# Editing a minibinder against a MobA-like NTP transferase domain

The starting design was a 63-residue minibinder with two helices and a long C-terminal loop, all of which lay against its target, a MobA-like NTP transferase domain-containing protein from a Euryarchaeota archaeon.

Target sequence: MNCGEPMQAIVLAGGKSTRMGRDKSLMEVNGRSLIRITLERLIETGHSKIVVYSADKSQTSRQADSIGNISGRITWRQDPSPYNGVIESLRHAMMNEEFDSDRPLQISPVDTPDLNPDIYAKLRRSLLPNVDVVVPISSVIHPLHALVRITPFLEALDTLGGPIASQIKSMRWRGIQTKDHYLRNLNSPADV

Starting binder: NSEDEIEIEALKFALSQIADRYADVDENSEEGKRLYAEYERDLARLFELVGGRPFLNYESKKN

Computed backbone of the complex, before any changes:
Amino acid sequence: MNCGEPMQAIVLAGGKSTRMGRDKSLMEVNGRSLIRITLERLIETGHSKIVVYSADKSQTSRQADSIGNISGRITWRQDPSPYNGVIESLRHAMMNEEFDSDRPLQISPVDTPDLNPDIYAKLRRSLLPNVDVVVPISSVIHPLHALVRITPFLEALDTLGGPIASQIKSMRWRGIQTKDHYLRNLNSPADV
Amino acid sequence: NSEDEIEIEALKFALSQIADRYADVDENSEEGKRLYAEYERDLARLFELVGGRPFLNYESKKN
Repeated sequence: MNCGEPMQAIVLAGGKSTRMGRDKSLMEVNGRSLIRITLERLIETGHSKIVVYSADKSQTSRQADSIGNISGRITWRQDPSPYNGVIESLRHAMMNEEFDSDRPLQISPVDTPDLNPDIYAKLRRSLLPNVDVVVPISSVIHPLHALVRITPFLEALDTLGGPIASQIKSMRWRGIQTKDHYLRNLNSPADV
Repeated sequence: NSEDEIEIEALKFALSQIADRYADVDENSEEGKRLYAEYERDLARLFELVGGRPFLNYESKKN
């Protein structure tokens, strides 16, 4: 795994994490919240700038409490559009946060506890010249784990242009094959 | 012309194969450095034949 260069990530922890009337980000696997698992994975793989988008201040507070002392390493934000779809949230973050636009941005949800952390290095190696977006693919495409070049990705996203997966397929994109098991989402208590 | 079209398709195939292999190697290894250089050389040749920045749209075949 190549951890030599500092990297940056956005974690989408607000709107989708509350689909079932529960805060999915706070569900636990082996004693750790999903958001803790996600953030520890990003930190351990060299992501030194991590921005978490939560739906509101109350959610931020609960998420910060669940991760203890690593909370100080996180930039916490309240998503101004937590229920208007991921494209609007991503556009806002790329336009308004302190990401380095000359470096790639790692996107991450909070619902994939089994993700192999080696995926991040593979995504980076696959963001080759003339590629603007790299996504994991298993039986389906996983756009919320994409690694993107900020400027061309932001310019291509269209809040009125349909699903993000379809929009990515019209960009200079590359898919990285991986196994369904690593990208399994926890969508209900039965999945725990 | 048809010779250029054949070379363009061969380069697109080669670029995809190099990218697949590069995803699984240590980028600082001798193999990693060689693969990256090969990718850049083949991409530059493709740019020359196409007359600009090509639209490449492909999937990795391996993890």

Nothing here was measured: the structures were predicted, and each effect reflects a model's scoring of the interface.

The binder's first helix sat against target Lys122, Arg125, Leu128 and Arg174. Its second helix covered the target loop from Leu128 to Asn130, and its tail ran past target Ser170 and along the strand from Trp173 to Gly175. Each design below made one edit to the template, meaning the best design up to that point, and was compared with it.

## p.Tyr39Trp

Binder Tyr39, in the second helix, rested on target Leu128 and Pro129 and hydrogen-bonded to the Pro129 backbone. Tryptophan brought a large predicted loss, and the model could not place the binder with confidence. The larger indole probably could not reproduce the fit of the phenol ring and its hydroxyl.

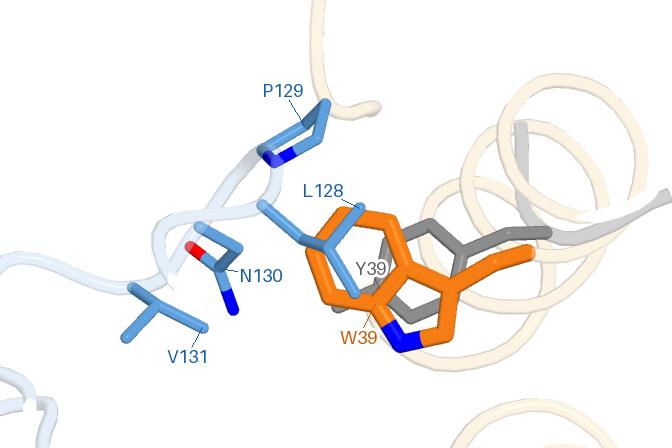
p.Tyr39Trp overlaid on the template's pose, with the old side chain gray, the new one orange, and target Leu128 to Val131 blue. Here and below, any dashes link polar atoms that lie close in one sampled model; the discussion ignores those that don't recur across predictions.

## p.Leu43Phe

One helical turn along, binder Leu43 touched target Pro129 and Asn130. With phenylalanine, the design was far inferior by the score. No reliable binding pose emerged, perhaps because a rigid ring did not suit the space that leucine filled.

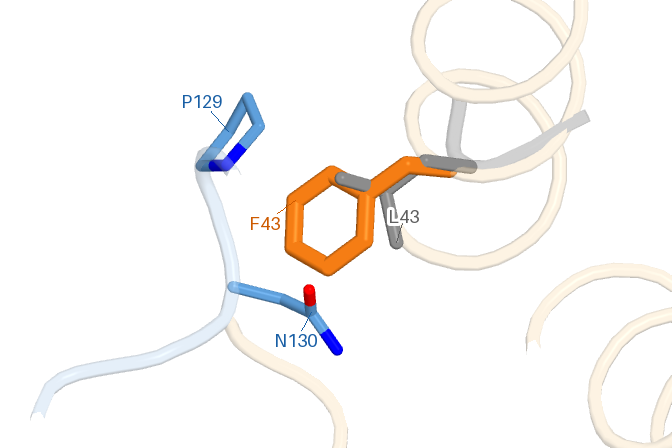
p.Leu43Phe beside target Pro129 and Asn130.

## p.Ala23His

Ala23, in the binder's first helix, used its backbone to hydrogen-bond with target Arg125. Histidine was predicted to destabilize the complex severely, leaving its geometry uncertain. A small side chain may be what let the backbone approach so closely.

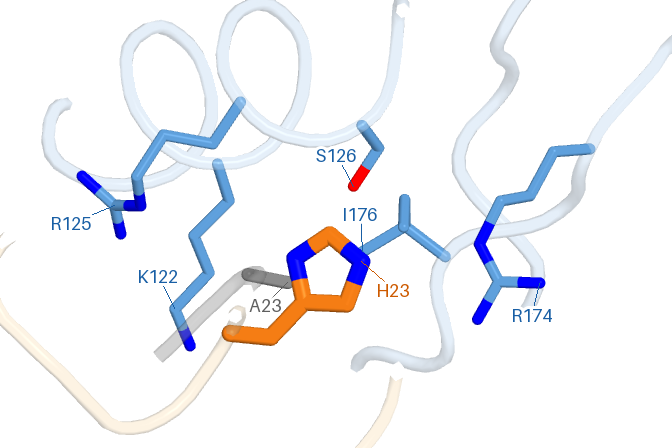
p.Ala23His overlaid on the template's pose, among target Lys122, Arg125, Ser126, Arg174 and Ile176.

## p.Asn63Thr

The binder's terminal Asn63 only grazed target Lys122, Gln177 and Thr178. Threonine left the score essentially unchanged and was not kept. It made no lasting contact, while binder Arg53 stopped packing against target Arg172 and binder Ser60 lost its contacts with target Gly175 and Ile176. Those interactions apparently mattered little.

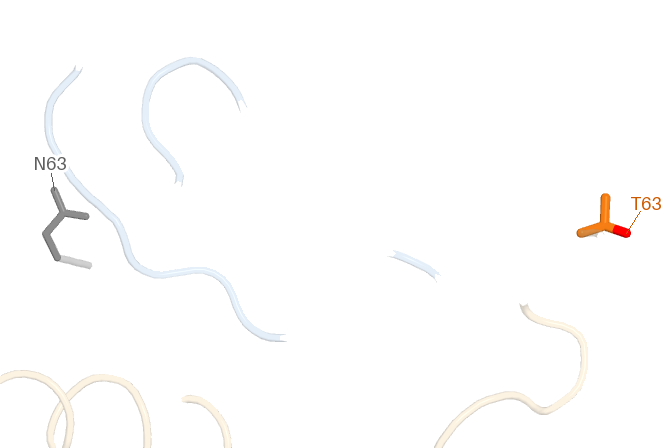
p.Asn63Thr with the template overlaid on the new pose and no target residue near enough to draw.

## p.Asn63Asp

The same lightly engaged Asn63 was changed to aspartate. The predicted effect was neutral, so the starting design remained the template. Asp63 also found no steady partner, suggesting that the chain end contributed little.

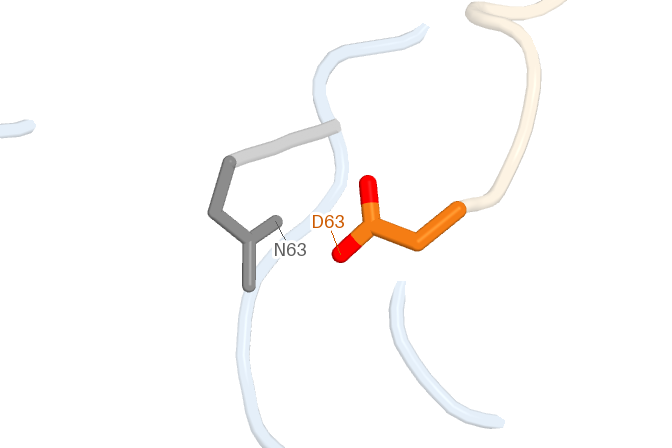
p.Asn63Asp with the template overlaid on the new pose and no target residue within drawing range.

## p.Phe55Lys

In the binder's tail, Phe55 lay against target Ser170, Met171 and Arg172. Lysine gave a predicted gain, and this design became the template. Lys55 hydrogen-bonded to the backbone of target Ser170 and still leaned on Arg172. Ser170 lies at the end of a helix, where exposed carbonyls can accept hydrogen bonds, so a flexible amine plausibly suited it better than a phenyl ring.

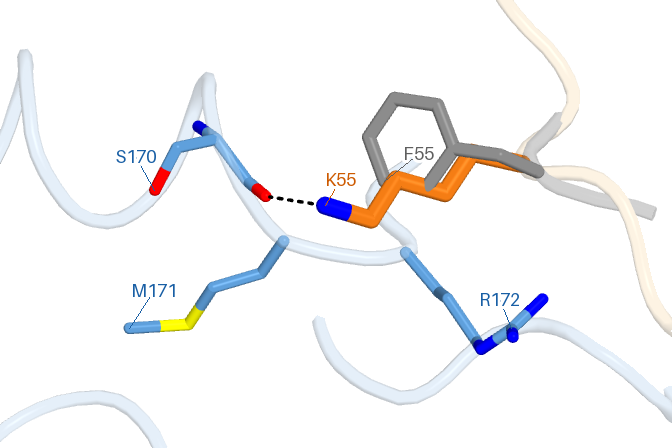
p.Phe55Lys with target Ser170, Met171 and Arg172.

## p.Phe47His

Phe47, in the binder's second helix, packed against target Asn130. The histidine design was less likely to bind, by the model. His47 held no steady contact, and although binder Leu56 now touched Asn130, binder Lys55 came away from target Arg172. The smaller, more polar ring probably covered this patch less well.

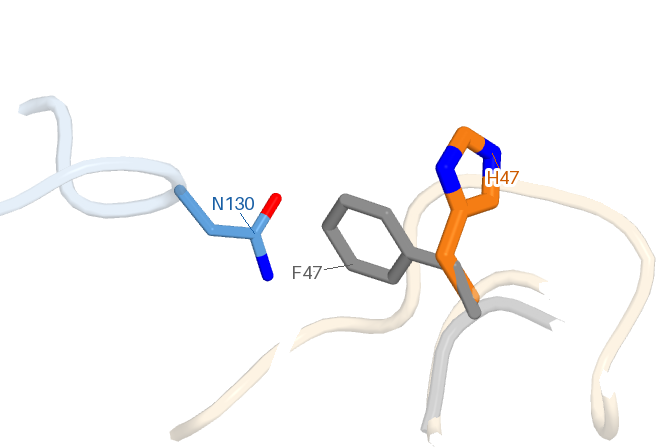
p.Phe47His near target Asn130.

## p.Glu27Lys

Glu27, in the loop between the binder's helices, lay against target Arg125 in this template. Reversing its charge had a strongly negative predicted effect, with no dependable pose. Repulsion between lysine and that arginine is a plausible cause, though losing the glutamate may itself have been enough.

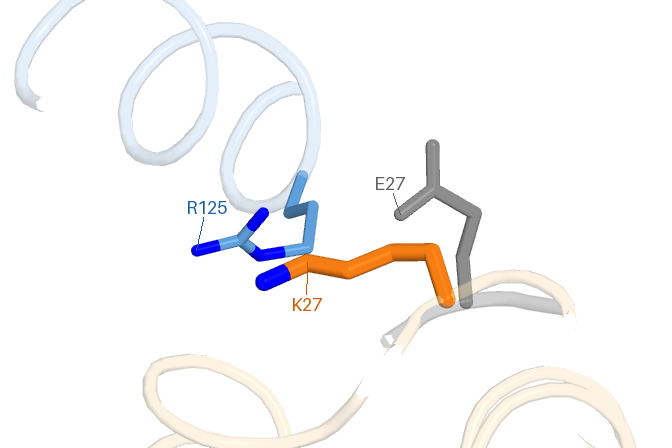
p.Glu27Lys overlaid on the template's pose, next to target Arg125.

## p.Asp24Glu

Asp24, at the end of the binder's first helix, formed a salt bridge with target Lys122. Glutamate scored about the same and was not carried forward. The bridge survived, and the backbone of binder Ser60 gained a hydrogen bond to target Gln177. The flexible lysine could presumably accommodate either length of acid.

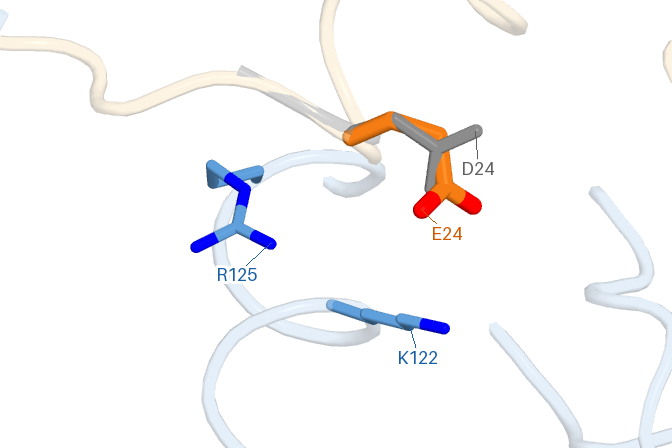
p.Asp24Glu with target Lys122 and Arg125.

## p.Tyr39Val

Valine replaced binder Tyr39, which contacted target Leu128 and both the ring and backbone of Pro129. The design was far less likely to bind, by the model, and its placement was uncertain. Valine is hydrophobic but likely too short to cover this surface, and its side chain cannot hydrogen-bond.

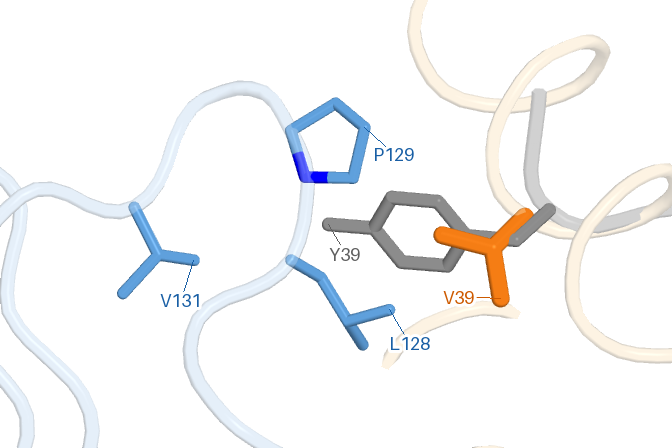
p.Tyr39Val overlaid on the template's pose, with target Leu128, Pro129 and Val131.

## p.Asp20Tyr

Asp20, in the binder's first helix, was salt-bridged to target Arg174. A large predicted loss followed the change to tyrosine. There was no trustworthy pose to inspect, but the edit removed the arginine's charge partner and added bulk, and either could have been responsible.

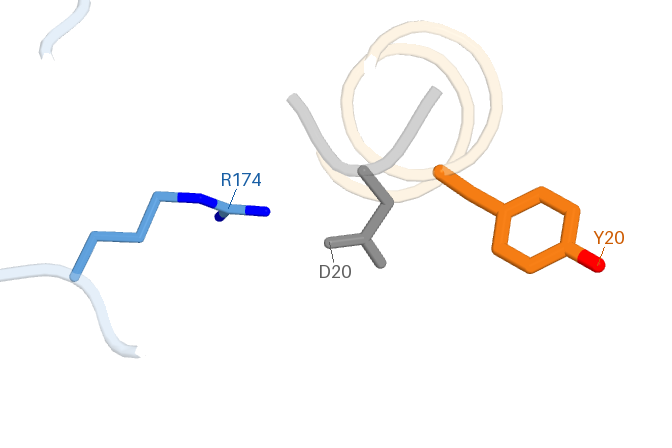
p.Asp20Tyr overlaid on the template's pose, beside target Arg174.

## p.Leu43Ile

Binder Leu43, resting on target Pro129 and Asn130, was exchanged for its isomer. Isoleucine proved far inferior by the score. It still touched Asn130 but no longer Pro129. Together with the phenylalanine design, this suggests that the site depended on leucine's shape, since isoleucine is similarly hydrophobic but branches closer to the backbone.

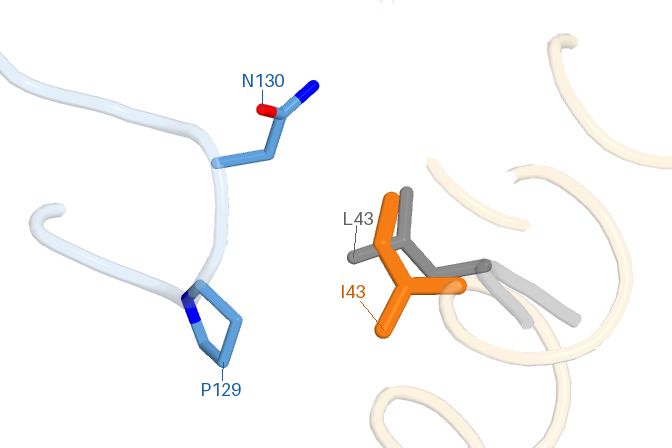
p.Leu43Ile with target Pro129 and Asn130.

## p.Glu59Tyr

Glu59, in the binder's tail, lay on target Ile137 and Trp173. Tyrosine made no appreciable difference to the score, and the template stayed. Tyr59 touched only Trp173, so any benefit of removing a charge from this nonpolar patch may have been offset by a poorer fit.

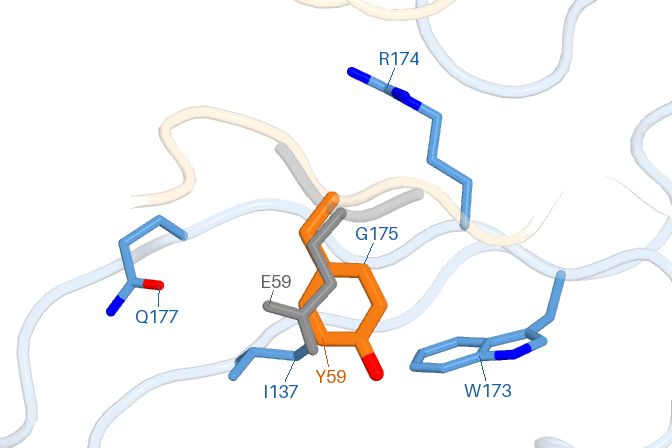
p.Glu59Tyr among target Ile137, Trp173, Arg174, Gly175 and Gln177.

## p.Glu59Val

Valine was also tried in place of binder Glu59, against target Ile137 and Trp173. It was predicted to stabilize the complex and joined Lys55 in the template. Val59 retained those contacts and added target Gly175 and Gln177. Nearby, binder Asn57 gained hydrogen bonds to the target backbone at Met171 and Trp173, as did binder Ser60 at Gln177. Valine is compact and favors extended backbones, which may have helped the tail settle along the target strand where tyrosine had not.

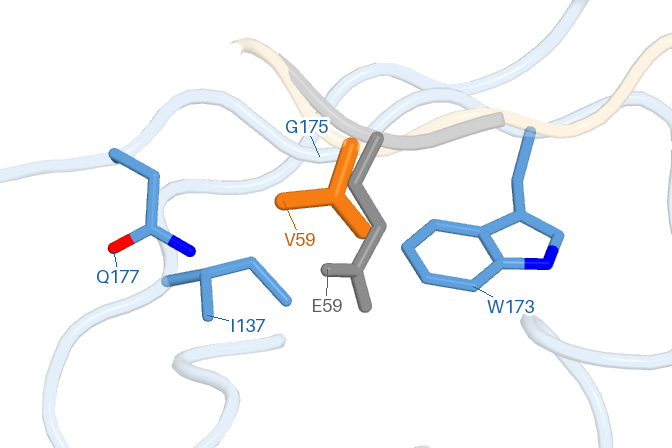
p.Glu59Val with target Ile137, Trp173, Gly175 and Gln177.

## p.Glu27Trp

In the updated template, binder Glu27 hydrogen-bonded to target Asn2 and lay against Arg125. The predicted effect of tryptophan was strongly negative, and the model found no convincing arrangement. Since both a positive residue and a bulky neutral one fared badly here, the acid itself probably mattered.

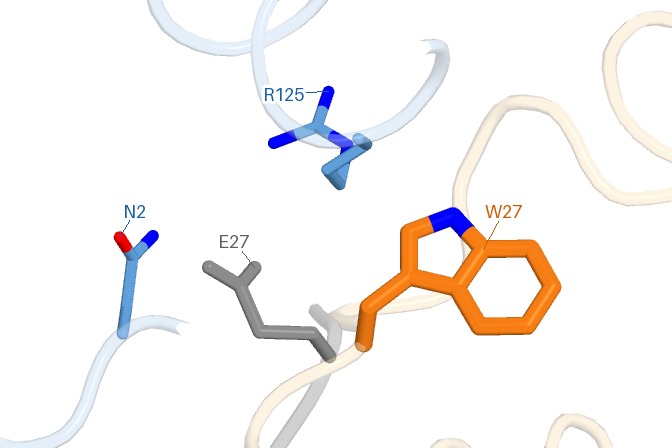
p.Glu27Trp overlaid on the template's pose, near target Asn2 and Arg125.

## p.Tyr58Ser

Tyr58, in the binder's tail, leaned on target Arg174 and paired backbone to backbone with Gly175. The serine design was superior by the score and became the template. Ser58 kept that pairing, packed against target Trp173 and hydrogen-bonded to both its backbone and side chain. Target Arg174 gained hydrogen bonds with binder Ser16 and regained a contact with binder Ala19.

In exchange, binder Lys55 left target Arg172, and binder Asn57 lost its bonds to target Met171 and Trp173. Removing the ring may have freed Arg174 to engage the first helix while letting a small hydroxyl reach the strand.

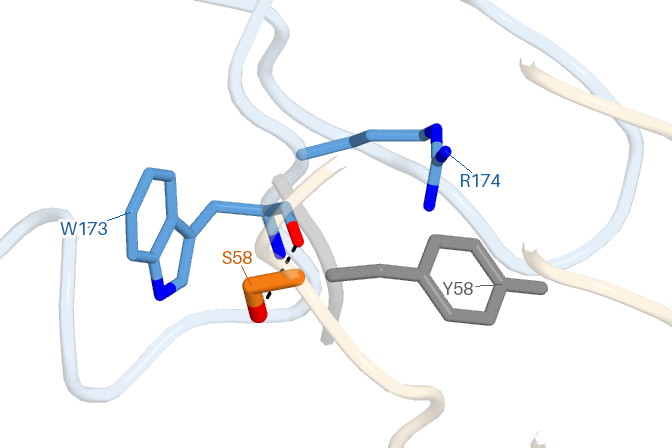
p.Tyr58Ser beside target Trp173 and Arg174.

## p.Tyr39Leu

Leucine took the place of binder Tyr39, which still covered target Leu128 and Pro129 and bonded to the proline's backbone. The result was a large predicted loss, without a well-defined pose. As tryptophan and valine had fared similarly, the site seemed to need tyrosine's combination of a flat ring and a well-placed hydroxyl.

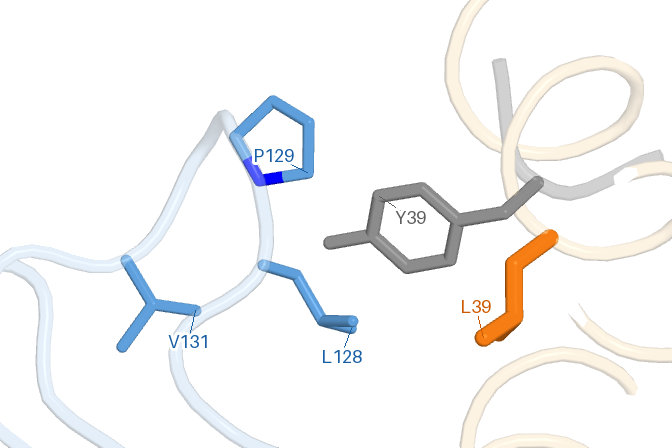
p.Tyr39Leu with target Leu128, Pro129 and Val131.

## The resulting design

The best design overall was p.Phe55Lys/p.Tyr58Ser/p.Glu59Val. It was far superior to the start by the score, and its interface was predicted with confidence.

Final binder: NSEDEIEIEALKFALSQIADRYADVDENSEEGKRLYAEYERDLARLFELVGGRPKLNSVSKKN

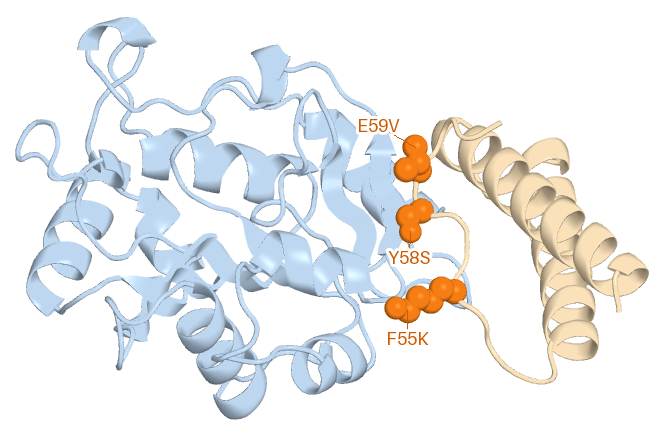
The whole complex, with the target pale blue, the binder pale orange and the side chains of p.Phe55Lys/p.Tyr58Ser/p.Glu59Val as orange spheres.

## What this target wants from a binder

The predictions favored a closely fitted cover for the target's Leu128 to Asn130 loop, supplied by binder Tyr39, Leu43 and Phe47. Every replacement tried there was a predicted loss, even leucine to isoleucine. Binder Tyr22 and Tyr36 also touched this loop but were not tested.

Around target Lys122, Arg125 and Arg174, the model preferred a binder face with acids and little bulk: Asp20, a small Ala23, either acid at position 24, and Glu27, although that residue was not among the final contacts. Large rings at positions 20, 23 and 27, and lysine at 27, were the changes to avoid.

Along target Ser170 to Gly175, the predictions favored a tail that could lie close and hydrogen-bond to the backbone, with lysine at 55, a small hydroxyl at 58 and compact valine at 59. Val59 helped when introduced, though its contacts did not persist in the final interface, and the edits at position 63 made no real difference. Aromatic packing thus suited the target's loop, whereas at binder positions 55 and 58 the model preferred to trade rings for polar side chains that reached the target's backbone.